Mutating a minibinder against a Telmatospirillum RNA pyrophosphohydrolase

The target is an RNA pyrophosphohydrolase from Telmatospirillum, or possibly one domain of it: MHGPTGYRSGIGIVLMNRQGRVFVGHRKDGRDPPWQMPQGGMQPGEPPEQAALRELKEELGTDRAVVIATCPHWLRYDYPKAASTKRALLFRGQRHKWFLMRFTGNDGDIVVETEHPEFSSWRWMAPDEVVANVISFKRDVYRVVMQQFAPFLGHMQDNRQAAPISPVLITPSRQHDLRG

The starting binder has 73 residues: MKKEKKTYTVRILRYSDDIVLLIGEKGSDELRIFTFKVESSNKDKPINITINVRAESYEEALKIAEEIVKKLL

The binder's third strand pairs with target residues W74 to R76, near the positively charged R92 and R95. Beside them, a target helix presents hydrophobic V141 and V144 among polar D140, R143 and Q147. All structures and outcomes here come from comparing computer predictions, and none is measured. Each mutant is built on and judged against the incumbent, the best design so far. Mutations always refer to the binder.

1. Problem: Binder E30 forms salt bridges with target R76 and R95, while binder I33 rests on target L75, V141 and V144. Should we worry that E30Y/I33W might wreck binding? Solution: Yes, binding is predicted to worsen sharply. No reliable pose emerges. The large rings may be hard to fit, though either could be responsible.

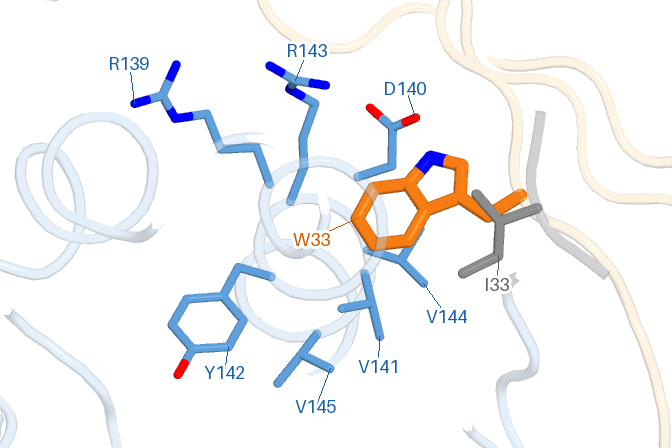
I33W near target D140, V141 and V144, overlaid on the incumbent's pose, with the old side chain gray, the new one orange and target residues blue. Throughout, dashed lines are the polar contacts of just the one model drawn; the discussion ignores those that don't recur across predictions.

2. Problem: Binder D29 makes a backbone hydrogen bond with target W74, next to E30 and its salt bridges. Does D29A/E30Q enhance predicted binding? Solution: No, it greatly reduces it. The mutant cannot be placed with confidence. Removing both acids may weaken attraction to this arginine-rich patch.

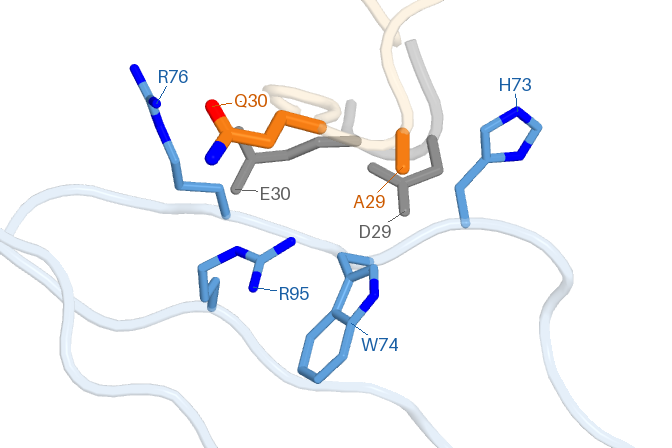
D29A/E30Q near target W74, R76 and R95, overlaid on the incumbent's pose.

3. Problem: Binder L13, in the first strand, and E56, in a loop, have no lasting target contacts. Is L13S/E56R a predicted gain in affinity? Solution: No, modelled affinity falls steeply. The pose becomes uncertain, which the contacts do not explain.

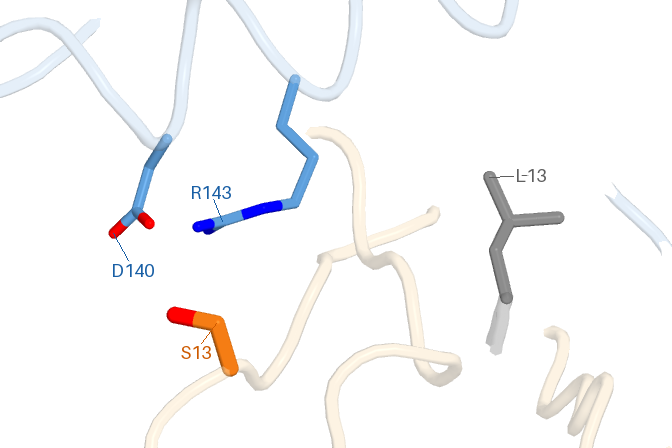
L13S near target D140 and R143, overlaid on the incumbent's pose.

4. Problem: Beside the salt-bridging E30, binder L31 touches target H73 and pairs its backbone with target W74 and R76. Which label fits E30Y/L31V: beneficial, detrimental or neutral? Solution: Strongly detrimental, by prediction. Again no dependable pose appears. Both mutants carrying Y30 fare badly, casting suspicion on the tyrosine without isolating it.

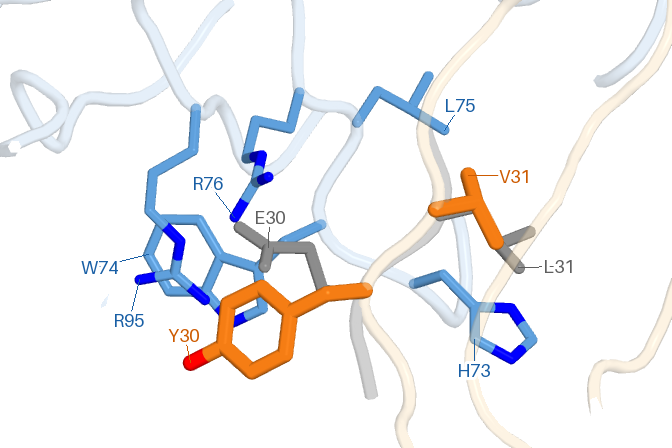
E30Y/L31V near target H73, W74, R76 and R95, overlaid on the incumbent's pose.

5. Problem: Binder I49, in the fourth strand, makes no regular contact with the target. Should we worry about I49T? Solution: No, it is expected to enhance binding, and this mutant becomes the incumbent. T49 also stays clear of the target, so contacts offer no explanation.

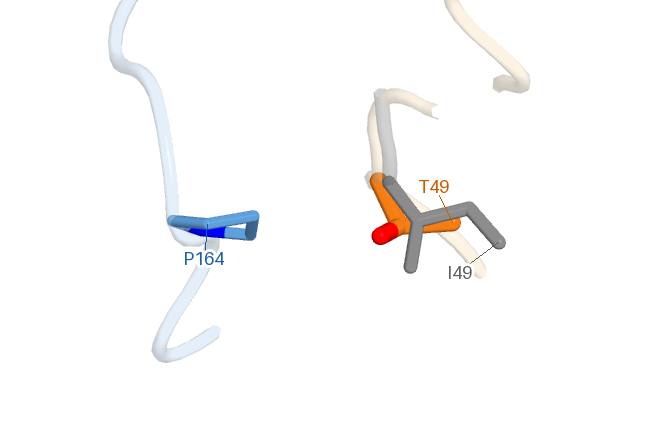
I49T near target P164, with the earlier binder overlaid on the new pose.

6. Problem: Binder R32 lies against target R76, positive against positive, and binder T35 packs against and hydrogen-bonds to target D140. Does R32S/T35S enhance predicted binding? Solution: Yes, greatly, and both mutations are kept. S32 hydrogen-bonds to R76, while S35 preserves the bond to D140. In the shifted pose, binder E59 gains a salt bridge with target R92. Relief of charge repulsion probably contributes, though neither serine is tested alone.

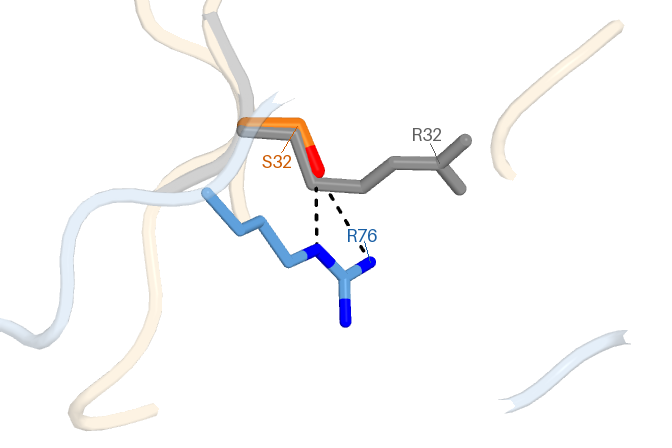
R32S beside target R76, with the earlier binder overlaid on the new pose.

7. Problem: Binder E30 touches target W74 and bridges to R76 and R95, while binder V53 has no stable target contact. Is E30V/V53I a predicted gain in affinity? Solution: No, modelled affinity is about the same, so the incumbent stays. V30 packs against R76, and I53 stays off the target. The salt bridges seem dispensable here, perhaps because packing compensates.

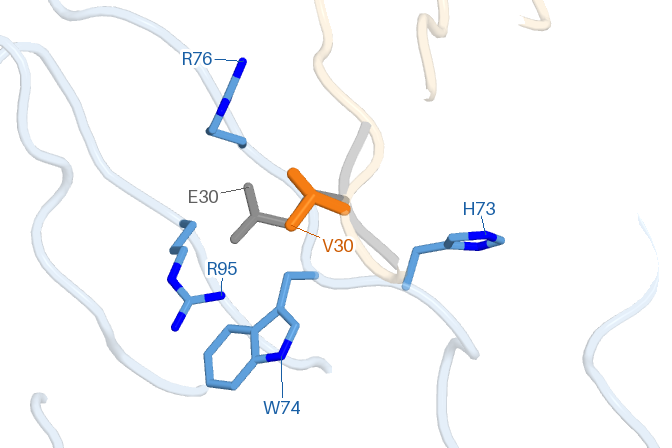
E30V among target H73, W74, R76 and R95.

8. Problem: Binder Y15 lies on target R143 and hydrogen-bonds to Q147. Binder I33 now nestles against target D140, V141 and V144, its backbone bonded to R76. Is Y15W/I33Y beneficial, detrimental or neutral? Solution: Strongly detrimental, by prediction. W15 touches Q147 but loses the hydrogen bond and R143. Y33 leaves V144 and reaches L75 and Y77, and binder E59 ends up near the like-charged target D78. The larger rings may push the binder into a poorer position.

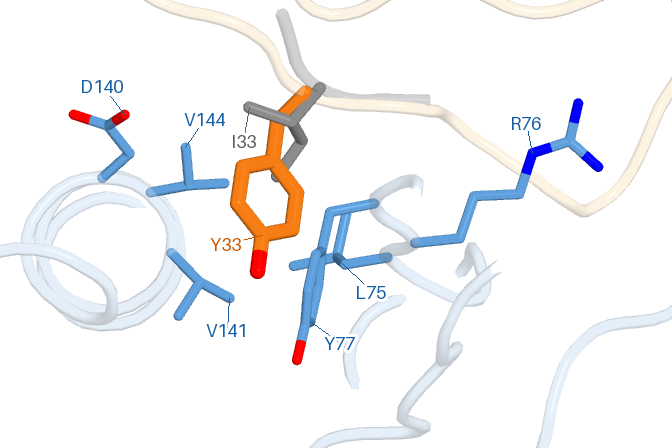
I33Y among target L75, R76, Y77, D140, V141 and V144.

9. Problem: Binder Y15 contacts target R143 and Q147, whereas binder R54 holds no target contact. Should we worry about Y15E/R54H? Solution: Yes, binding is predicted to worsen. The pose moves, and E15 forms a salt bridge with R143 but loses Q147, while H54 remains unengaged. The charge pair may be a poor substitute for tyrosine's reach and flat surface.

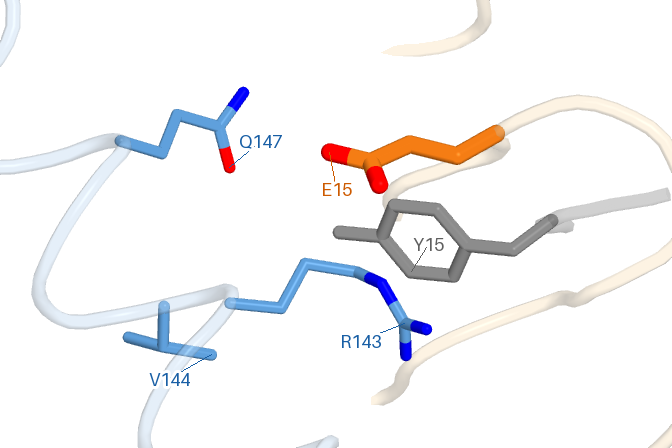
Y15E near target R143, V144 and Q147.

10. Problem: Neither binder N52, in the fourth strand, nor I68, in the helix, consistently touches the target. Does N52T/I68A enhance predicted binding? Solution: Yes, and it becomes the incumbent. The pose shifts, but neither new residue engages the target. Threonine suits strands and alanine suits helices, so an effect through the binder's fold is conceivable.

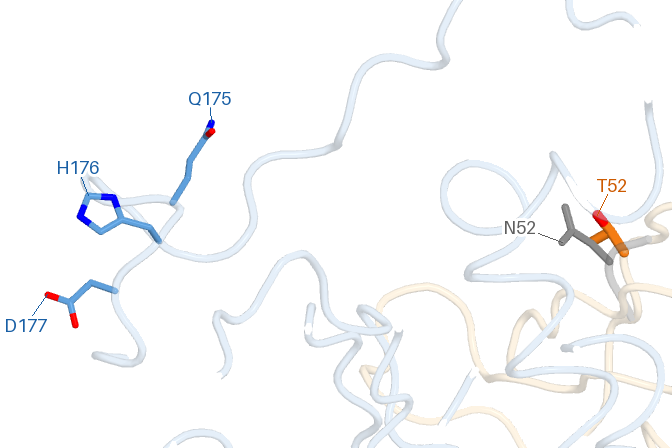
N52T with target Q175, H176 and D177.

11. Problem: Binder V20 only grazes target D140, R143 and V144, and binder E30 retains its salt bridges. Is V20K/E30Q a predicted gain in affinity? Solution: No, modelled affinity drops sharply. K20 pairs with D140 but sits near the positive R143, which loses its salt bridge to binder D18 as the pose shifts. Q30 hydrogen-bonds to target R95. Since an uncharged residue 30 was tolerated in mutant 7, the lysine is the likelier cause.

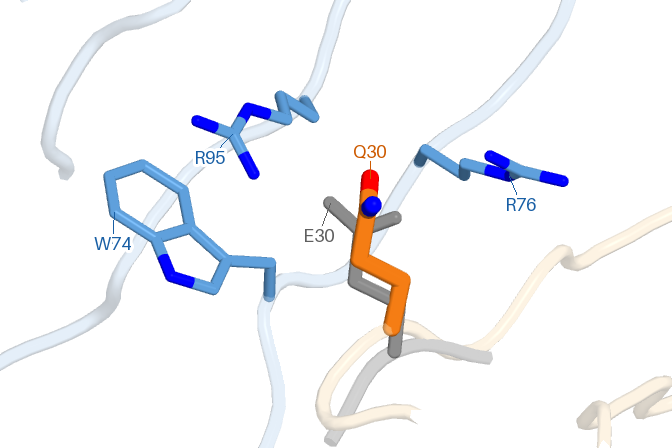
E30Q near target W74, R76 and R95, with the earlier binder overlaid on the new pose.

12. Problem: Binder L22 rests on target V144, and binder S32 hydrogen-bonds to target R76. Is L22I/S32L beneficial, detrimental or neutral? Solution: Strongly detrimental, by prediction. The binder shifts, with I22 still on V144 and L32 against R76. Leucine's side chain cannot hydrogen-bond, a plausible cost, although I22 may share the blame.

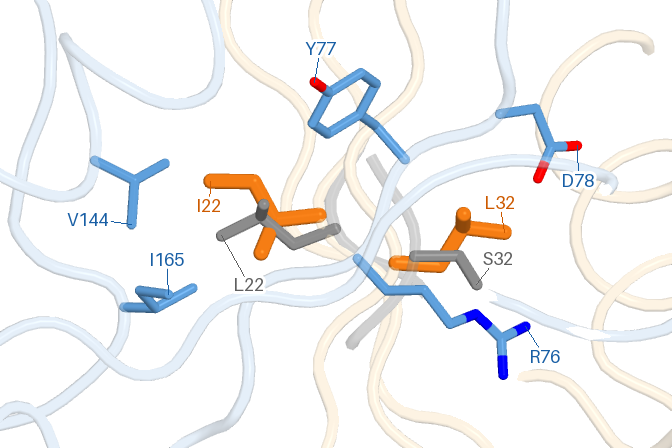
L22I/S32L near target R76, Y77, D78 and V144.

13. Problem: Binder L13 now touches target Q147, and binder I33 sits against target D140, V141 and V144. Should we worry about L13F/I33V? Solution: Yes, binding is predicted to worsen. As the pose adjusts, F13 adds contact with V144 and V33 with L75. Extra contacts need not mean a better fit, and the shorter valine may fill its space less well.

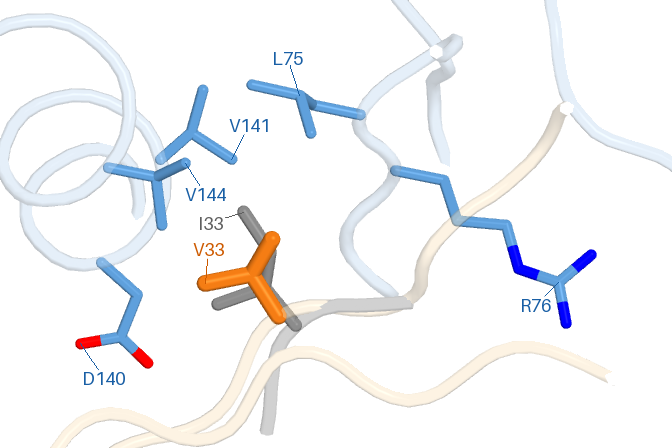
I33V among target L75, R76, D140, V141 and V144.

14. Problem: Binder L13 and Y15 both meet target Q147, and Y15 also lies on R143. Does L13V/Y15E enhance predicted binding? Solution: No, it reduces it. The pose changes and both residues let go of Q147. E15 bridges to R143 while binder D18 loses that bridge, suggesting that the new acid merely replaces an existing partner.

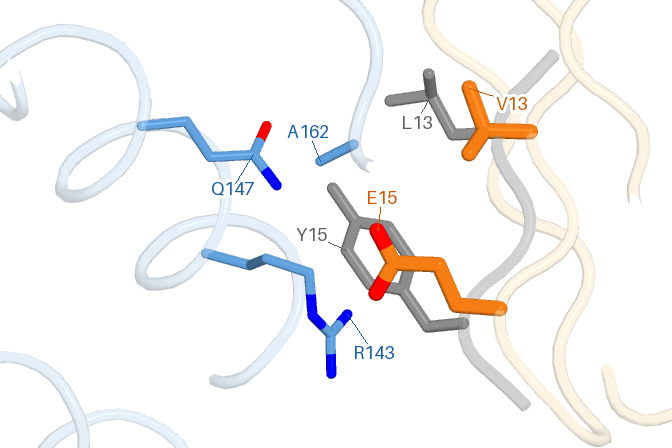
L13V/Y15E near target R143, Q147 and A162.

15. Problem: Binder E30 pairs with target R76 and R95, and binder I33 bonds to the R76 backbone while packing on the target helix. Is E30S/I33V a predicted gain in affinity? Solution: No, modelled affinity declines. S30 hydrogen-bonds to R95, and binder D29 takes over that salt bridge. In the altered pose V33 loses its backbone bond, so looser strand pairing may contribute.

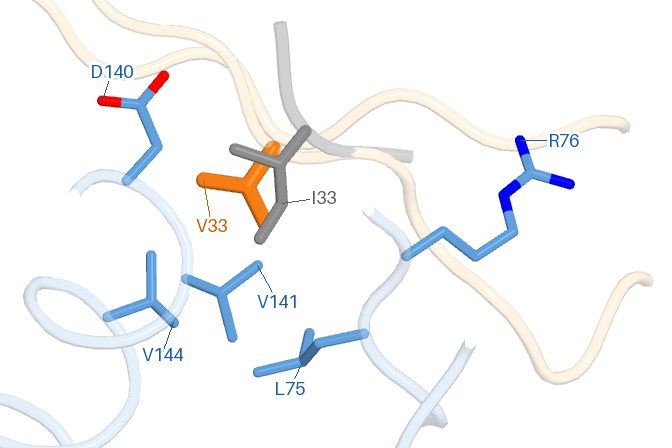
I33V beside target L75, R76, D140, V141 and V144.

16. Problem: Binder G24, in the second strand, has no steady partner on the target. Binder L31 touches target H73 and L75 and pairs its backbone with W74 and R76. Is G24H/L31I beneficial, detrimental or neutral? Solution: Beneficial, by prediction, and both mutations are kept. H24 brushes H73, and I31 gives up only L75. The pose shifts so that binder D29, instead of E30, packs on W74. Both new residues suit a strand better than the old ones, which may steady the sheet.

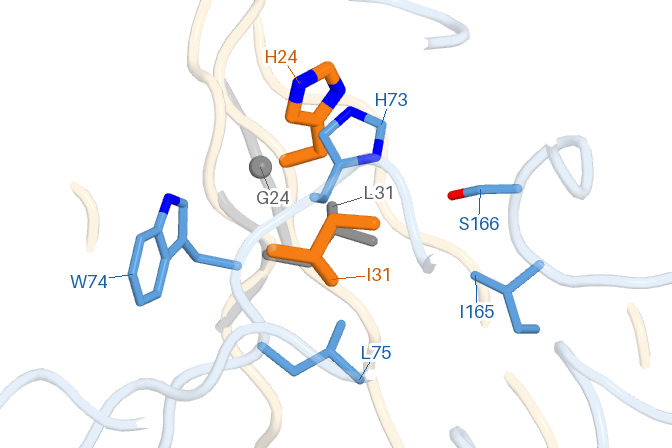
G24H/L31I near target H73, W74 and L75, with the earlier binder overlaid on the new pose.

17. Problem: Binder E4 and E39 sit in loops without persistent target contacts. Should we worry about E4P/E39N? Solution: No, it seems to leave predicted binding alone, and the incumbent stays. Neither new residue engages the target, which likely explains the tolerance.

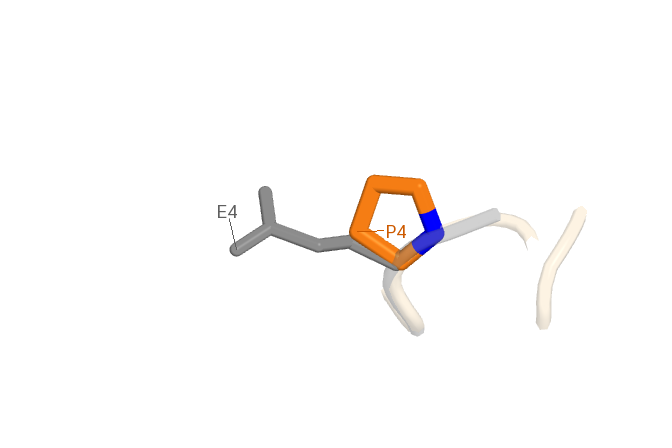
E4P, with no target residue close enough to draw.

The best design is mutant 16, carrying G24H/L31I/R32S/T35S/I49T/N52T/I68A. Its interface is modelled with confidence, and its predicted binding is far better than at the start: MKKEKKTYTVRILRYSDDIVLLIHEKGSDEISIFSFKVESSNKDKPINTTITVRAESYEEALKIAEEAVKKLL

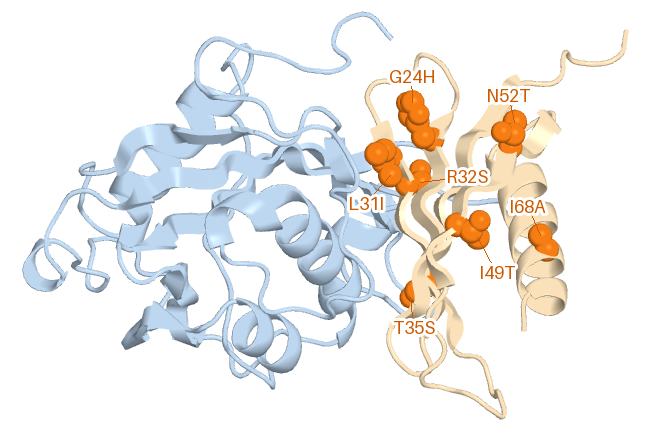
The final complex, with the target pale blue, the binder pale orange and side chains that differ from the start as orange spheres.

The predictions favor a binder that pairs backbone to backbone with target W74 and R76 through positions 29, 31 and 33. They favor mid-sized hydrophobic side chains alongside: binder I31 against target H73, I33 against V141 and V144, and L22 against V144. Small hydroxyl side chains suit binder positions 32 and 35, facing target R76 and D140, and tyrosine at 15 spans target R143 and Q147. Binder acids meet the target's arginines, D18 with R143, E59 with R92, and E30 with R76 and R95, although valine at 30 appears tolerable.

The predictions discourage positive charge at binder positions 20 and 32, large rings at 30 and 33, leucine at 32, valine at 33, and glutamate or tryptophan at 15. These warnings rest on paired mutations, so individual blame remains uncertain. Positions without target contacts also deserve attention, since changing them can move predicted binding in either direction.